The target is a putative pre-16S rRNA nuclease from Hippea.

Target sequence: MRILGIDYGTKKIGIAISDETNTIALPHGVIDTDGEYLDKIKEIVKKNKITRIVVGMPITLKGEKGKRALETEDFINELACKIENIEIVEWDERLSTRFSERILNKANVKGRKNKKKVIDKIAATFILQGYLDSLI

Starting binder sequence: DEEEELLKFIYSNPEVKEMWMSFRESNSDSADIFWAFLLYNWQEPSLDQPRALRWLKAFIKFFKEEEEEQ

This is the structural model for those sequences.
Amino acid sequence: MRILGIDYGTKKIGIAISDETNTIALPHGVIDTDGEYLDKIKEIVKKNKITRIVVGMPITLKGEKGKRALETEDFINELACKIENIEIVEWDERLSTRFSERILNKANVKGRKNKKKVIDKIAATFILQGYLDSLI
Amino acid sequence: DEEEELLKFIYSNPEVKEMWMSFRESNSDSADIFWAFLLYNWQEPSLDQPRALRWLKAFIKFFKEEEEEQ
């Protein structure tokens, strides 16, 4: 039994997966948000025996749901229809945003686009790790 | 201080040291972000060091695999 973490985006979807003990979130990959992404996620779920999917919910720092939150909710509904008998959990991305900001402030790299790209690649990992830590 | 403790941890473990130094040489921007990530987690009073080690290894492996796919 393993847990999948998803950072949904309109262009890219970040994927993370738990280890077999469900204590460590590991980065898995990034897939394009094309016409086949639901099928690709279904394949990942089957191959890795995923029983729960954690999807980051992009809520503003003031706790409001904007356009991106609504798009993510649509994604979650499609995912639930595509993959049967899977538990889908929403996880508040505000913890990931604050965490990313703290990391950026401590990093010795100033204001670079590559720095943001790296953080974006591991956003799903931070979402999943936050969820896994909440279970302890 | 916390940075000195993290450096001592990394450099006292030959496997971690080799992985870290190789990663820094091949991907310096990613390494700086992971350094900040490690320092942030090192400050957490409840974080045990085996978990921090597992995170370090997993992130380094992930970014090395991403470079190979490029």

All structures and changes in binding described here are computational predictions, and none is confirmed by measurement.

## Variant 1

The starting binder, our first parent sequence, has no reliably modelled position on the target, so its contacts are unknown. Do F37I and Q43D, both in its third helix, reduce its predicted affinity?

Result: No, it stays about the same. A smaller hydrophobe and an added negative charge leave the placement uncertain, and neither mutation is kept.

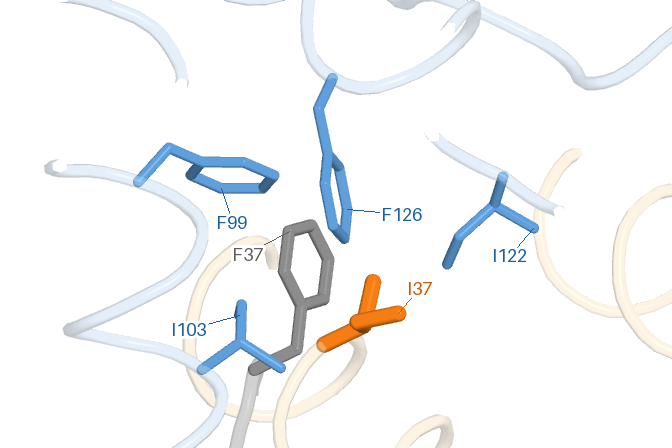
F37I near target Phe99, Ile103 and Phe126, with the old side chain gray, the new one orange and target residues blue. Dashes in these pictures mark polar contacts in a single prediction; a bond that most other predictions lack is treated as absent in the text.

## Variant 2

Is a variant with D29T in helix 3, plus F59H and F62Q in helix 4, predicted to strengthen or weaken binding?

Result: Predicted to weaken it. Making two phenylalanines polar may remove useful hydrophobic surface, but there are no dependable contacts to confirm this.

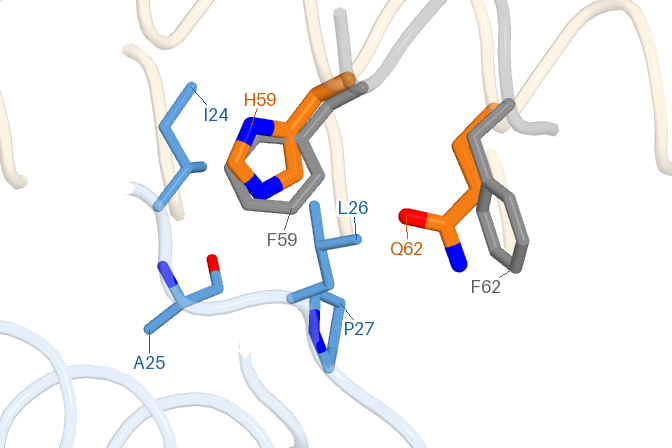
F59H and F62Q near target Ile24, Leu26 and Pro27, with the old binder overlaid on the new pose.

## Variant 3

Do I33L, F37E and Y40R, which introduce charges along helix 3, weaken or strengthen modelled binding?

Result: They weaken it. Charged side chains replace two aromatic rings, but with the binder still unplaced, the cause is unclear.

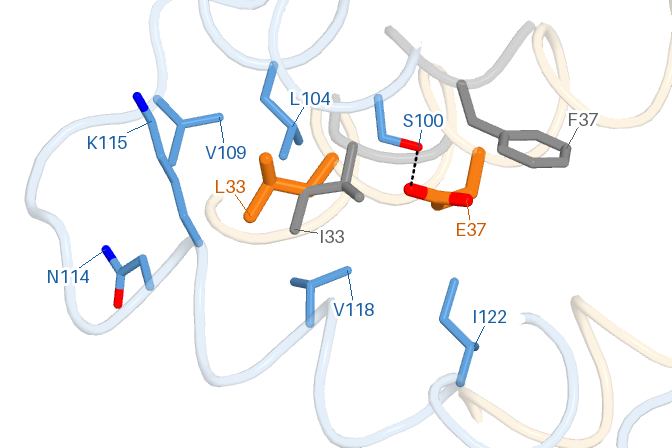
I33L and F37E near target Leu104, Lys115, Val118 and Ile122.

## Variant 4

Suppose helix 4 carried W55F and F59Q. Would the binder be expected to bind more poorly?

Result: Yes, more poorly. Both mutations reduce aromatic bulk, though neither can be blamed individually.

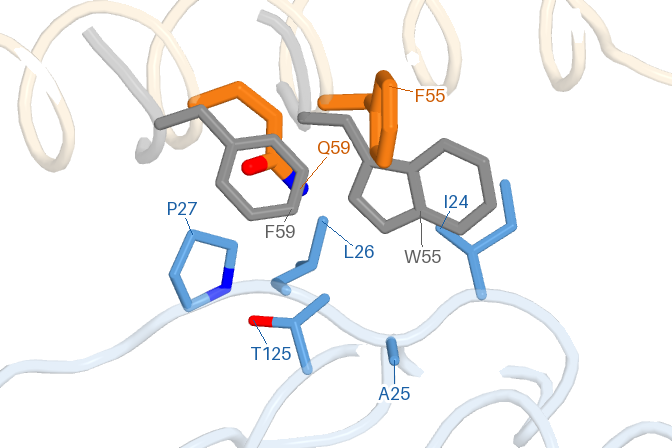
W55F and F59Q near target Ile24, Leu26 and Pro27, with the old binder overlaid on the new pose.

## Variant 5

Do S30F in helix 3 and R54W in helix 4 reduce predicted affinity?

Result: Yes, they reduce it. Large rings generally need a matching surface to cover, and no trustworthy interface appears here.

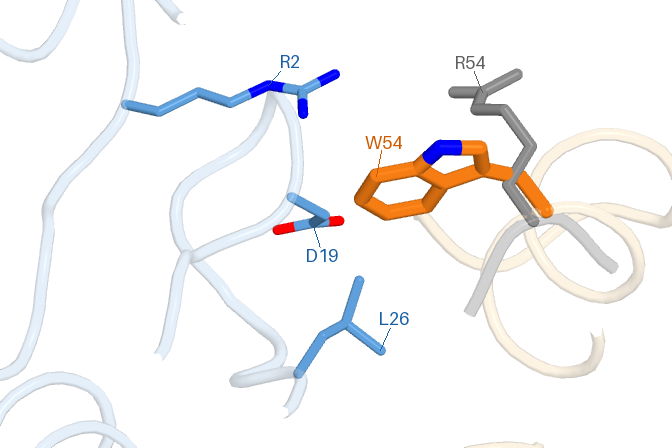
R54W near target Arg2, Asp19 and Leu26, with the old binder overlaid on the new pose.

## Variant 6

Is pairing R54W with F62H, also in helix 4, predicted to strengthen or weaken binding?

Result: Predicted to weaken it. Both R54W variants lose ground, which casts suspicion on the tryptophan, although each has a second mutation.

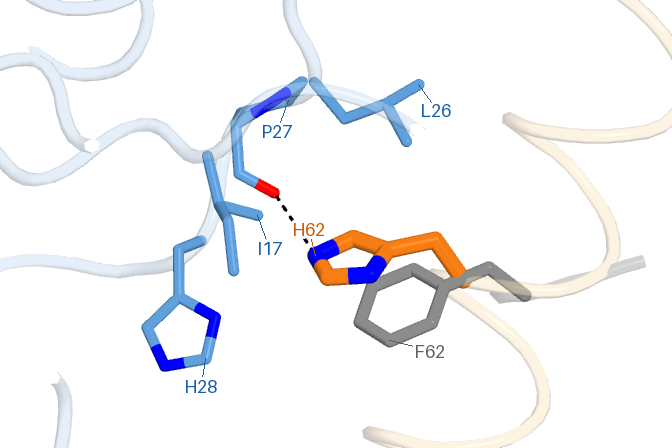
F62H near target Leu26, Pro27 and His28, with the old binder overlaid on the new pose.

## Variant 7

Do I33M in helix 3 and F63H in helix 4 weaken or strengthen computed binding?

Result: They weaken it. Methionine is more flexible than isoleucine and histidine more polar than phenylalanine, but the model is too uncertain to show which matters.

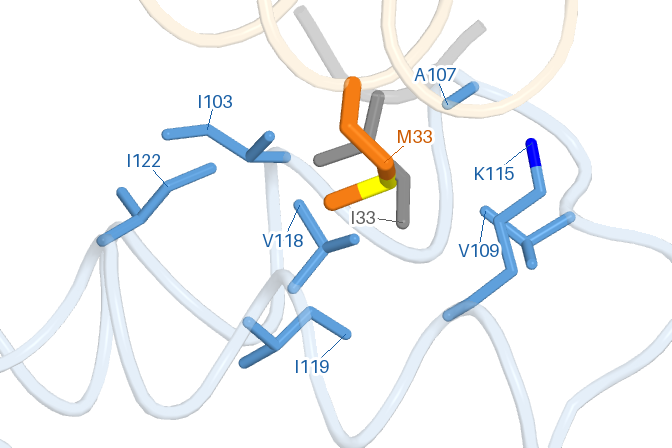
I33M near target Ile103, Val118, Ile119 and Ile122.

## Variant 8

Suppose F34D added a negative charge to helix 3 and A58K a positive one to helix 4. Would predicted binding be poorer?

Result: Yes, poorer. Charges at formerly nonpolar positions might disturb either the fold or a binding surface; no contacts settle the matter.

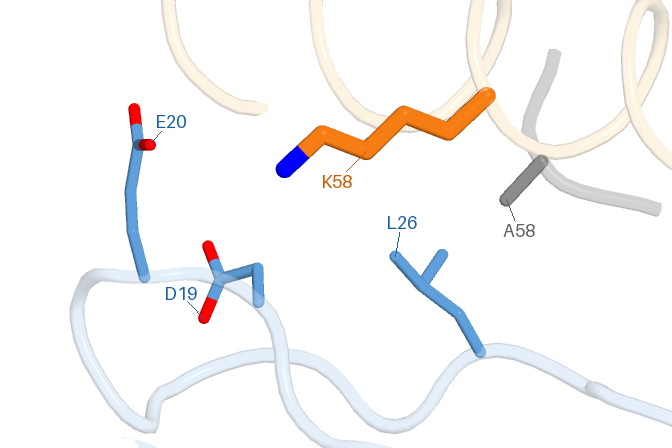
A58K near target Asp19, Glu20 and Leu26.

## Variant 9

Do F37M and N41L in helix 3, together with F59S in helix 4, reduce predicted affinity?

Result: No, they leave it roughly as is, and the parent sequence stays. Losing two rings without penalty says little when neither version docks convincingly.

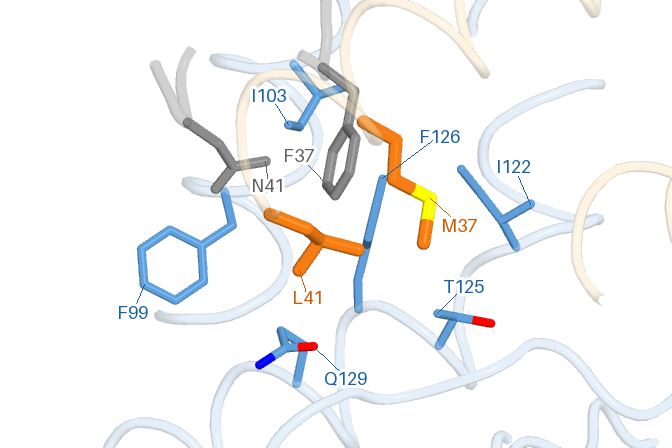
F37M and N41L near target Phe99, Phe126 and Gln129.

## Variant 10

Is the helix 3 variant with S30T and Q43Y predicted to strengthen or weaken binding?

Result: Neither; predicted binding stays about the same. The extra methyl group and aromatic ring produce no settled pose and are dropped.

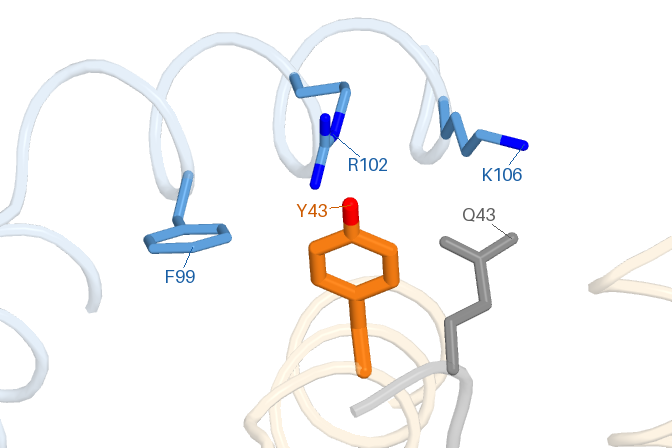
Q43Y near target Phe99, Arg102 and Lys106.

## Variant 11

Do S30M and Q43H in helix 3, with A58G in helix 4, weaken or strengthen modelled binding?

Result: Neither; it holds steady, and the parent sequence is retained. Glycine tends to loosen helices, but no net cost shows in this unplaced binder.

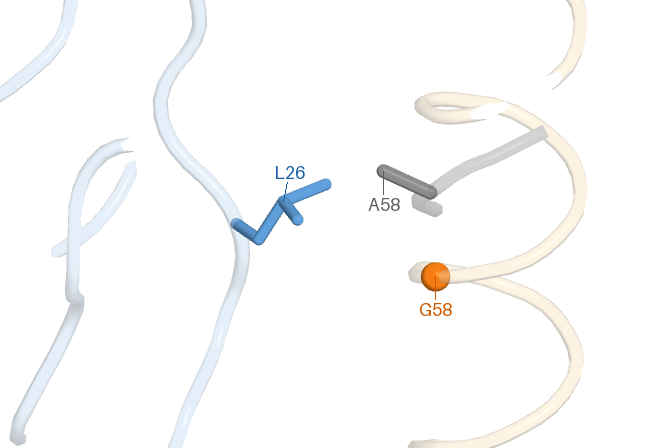
A58G near target Leu26.

## Variant 12

Suppose D29H in helix 3 joined R51V and F62L in helix 4. Would the binder be expected to do worse?

Result: Yes, worse. Every variant replacing the binder's Phe62 has declined, hinting that its ring is useful, though it never changes alone.

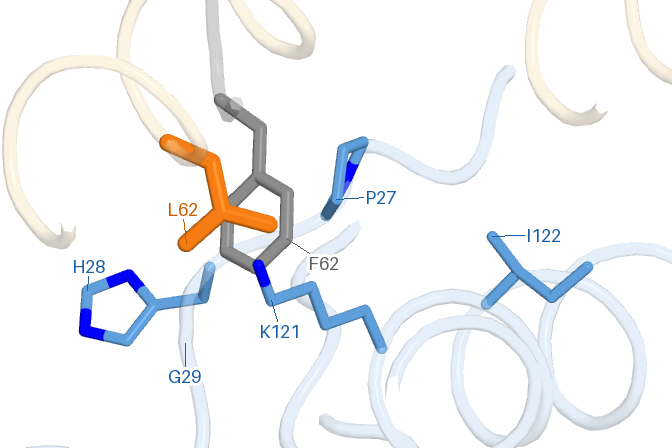
F62L near target Pro27, Lys121 and Ile122.

## Variant 13

Do F37R in helix 3 and Q49K and R54E in helix 4 reduce predicted affinity?

Result: Yes, they reduce it. This rearrangement of charge yields no credible pose from which to read a reason.

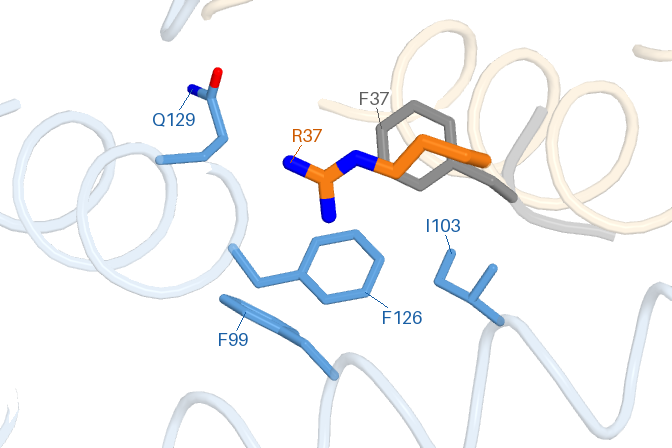
F37R near target Phe99, Ile103, Phe126 and Gln129.

## Variant 14

The binder's Glu44 and Pro45, at the end of helix 3, have no known target partners. Is the E44K, P45R variant predicted to strengthen or weaken binding?

Result: Predicted to strengthen it greatly, making this the new parent sequence. The binder now adopts a well-defined pose in which Lys44 and Arg45 both form salt bridges with target Asp133. Replacing a negative charge and a proline with positive side chains probably anchors this end of the helix beside the aspartate. The individual contributions cannot be separated.

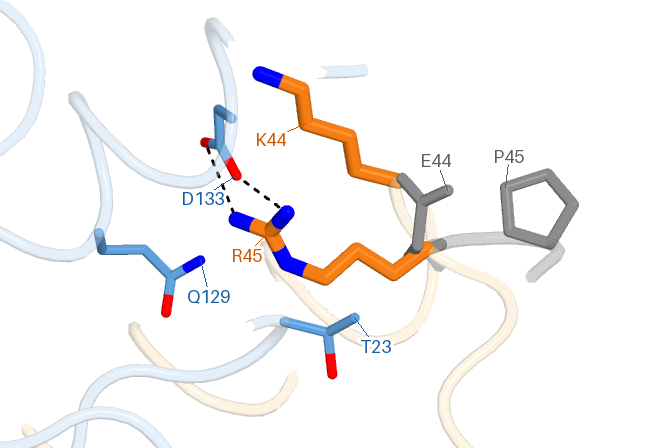
P45R and E44K near target Thr23, Gln129 and Asp133, with the old binder overlaid on the new pose.

## Variant 15

The binder's Leu38, in helix 3, makes no consistent target contact, while Ala58, in helix 4, rests against target Leu26 and Pro27. Do L38A and A58S weaken or strengthen computed binding?

Result: They weaken it sharply. Ser58 only grazes those two residues, and Ala38 still has no regular partner. The binder's Asp29 and Arg54 lose their packing against target Asn114 and Leu26, respectively, although Tyr40 gains a hydrogen bond to target Asp133. A hydroxyl may suit the nonpolar patch poorly, and shortening Leu38 may undermine the binder's own core.

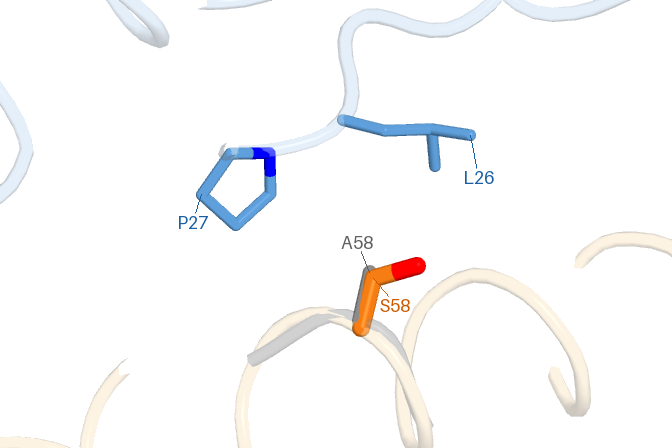
A58S beside target Leu26 and Pro27.

## Variant 16

Next to Ala58 in the parent sequence, Phe59 lies against target Pro27 and Ile122. Suppose A58S were combined with F59Y. Would predicted binding be poorer?

Result: Yes, poorer. Tyr59 keeps the same partners, but Ser58 again makes only glancing contact. Binder Asp29 loses its hold on target Asn114, and Ser30 leaves target Val118. Gains elsewhere, including binder Phe37 against target Thr125, do not compensate. Added hydroxyls may be unwelcome on this hydrophobic surface. The drop is smaller than in variant 15, suggesting that L38A carries its own cost.

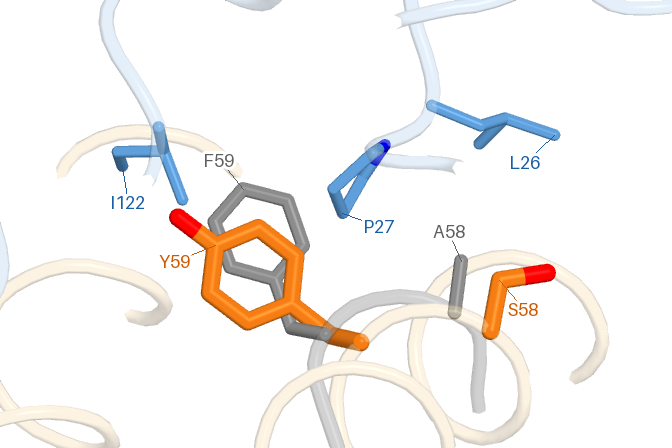
F59Y and A58S beside target Leu26, Pro27 and Ile122.

## Variant 17

The binder's Tyr40, in helix 3, leans on target Phe99, Ile103 and Lys106, and Phe59 meets target Pro27 and Ile122. Do Y40D and F59Y reduce predicted affinity?

Result: Yes, they reduce it. Asp40 gives up target Phe99 but forms salt bridges with Arg102 and Lys106, still touching Ile103. Tyr59 retains its partners, yet binder Arg54 slips off target Leu26 and Ala58 off Pro27. Binder Lys44 also comes near the like-charged target Arg102. The tyrosine's hydroxyl may nudge helix 4 enough to outweigh the new charge pairing.

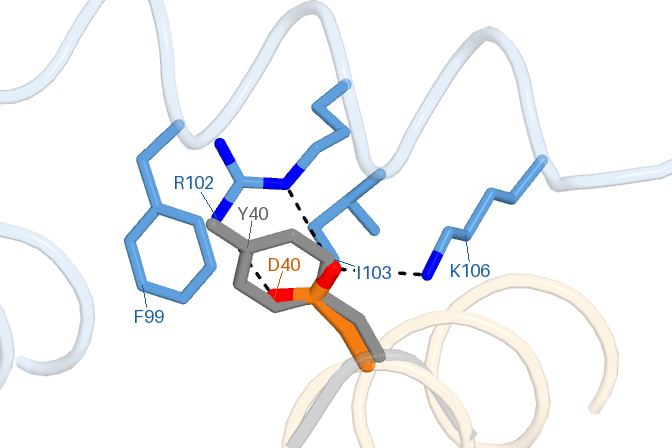
Y40D beside target Phe99, Arg102, Ile103 and Lys106.

## Variant 18

In the parent sequence, Tyr40 contacts target Phe99, Ile103 and Lys106, and Asn41 just brushes target Phe99 and Gln129. Arg51, in helix 4, lies on target Ile24. Is the Y40D, N41T, R51Q variant predicted to strengthen or weaken binding?

Result: Predicted to strengthen it, so all three mutations enter the parent sequence. Asp40 again pairs with target Arg102 and Lys106, Thr41 only skims Gln129, and Gln51 trades Ile24 for a hydrogen bond to Thr21. Binder Phe37 and Arg45 gain packing on target Thr125 and Thr23, respectively, while Lys44 again nears Arg102.

Better matching of polar groups probably explains the gain. The contrast with variant 17 suggests that F59Y is harmful there, though N41T and R51Q could also account for the difference.

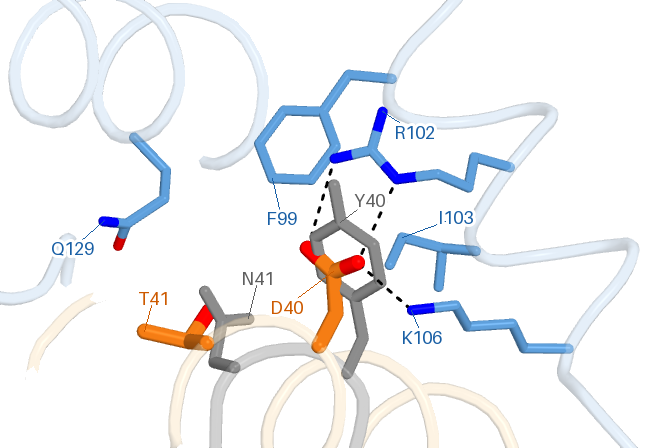
Y40D and N41T beside target Arg102, Ile103, Lys106 and Gln129.

## Variant 19

The binder's Ile33, in helix 3, nestles against target Leu104, Lys115, Val118 and Ile119. Trp55, in helix 4, covers target Ile24, Leu26 and Gln129 and hydrogen-bonds to the backbone of Ala25. Do I33V and W55F weaken or strengthen modelled binding?

Result: They strengthen it, and both are kept. Val33 loses only target Leu104, while Phe55 retains Ile24 and Leu26 but gives up Gln129 and the hydrogen bond. Binder Phe37, Asp40 and Phe62 also shed packing against target Ile103, Lys106 and His28, respectively. Smaller side chains might seat the helices more comfortably, but these losses do not explain the gain. W55F also appears in the weaker variant 4, so any benefit may depend on its context.

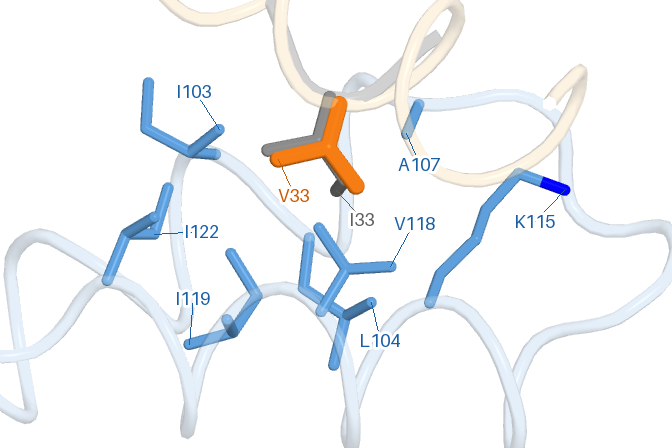
I33V beside target Leu104, Lys115, Val118 and Ile119.

## What the predictions favor

Variant 19 is the best design overall and is predicted to bind far better than the start. It carries I33V, Y40D, N41T, E44K, P45R, R51Q and W55F.

Final sequence: DEEEELLKFIYSNPEVKEMWMSFRESNSDSADVFWAFLLDTWQKRSLDQPQALRFLKAFIKFFKEEEEEQ

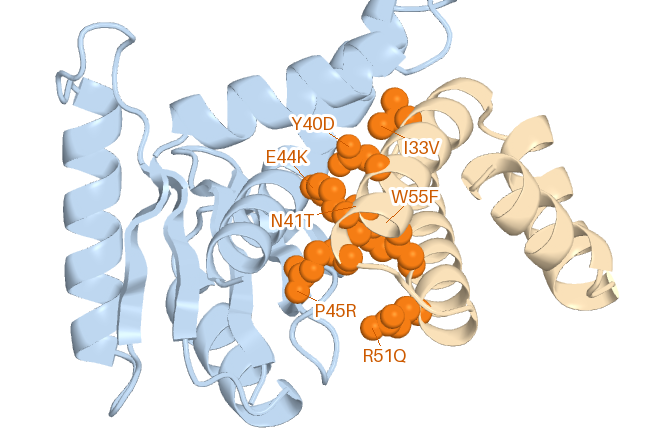
The final complex, with the target pale blue, the binder pale orange and side chains that differ from the start as orange spheres.

The predictions favor a hydrophobic center, supplied by binder helices 3 and 4, edged with complementary charges. The largest gain comes with positive side chains at binder positions 44 and 45, facing target Asp133. Acidic residues suit the target's basic patches: binder Asp40 pairs with Arg102 and Lys106, and Asp29 and Asp32 with Lys115. Binder Arg54 pairs with target Glu20, and Gln51 offers a hydrogen bond to Thr21.

In the center, binder Val33 fits against target Val118 and Ile119, and Phe37 against Phe99, Thr125 and Phe126. Binder Phe55 and the small Ala58 cover target Leu26, while Phe59, Phe62 and Phe63 gather around target Ile122, with the first two also reaching Pro27.

Although no mutation is tested alone, the predictions argue against serine at binder position 58, tyrosine at 59, shortening Leu38, and replacing Arg54 or Phe62. They favor keeping the central face nonpolar and placing charges where the target offers an opposite one.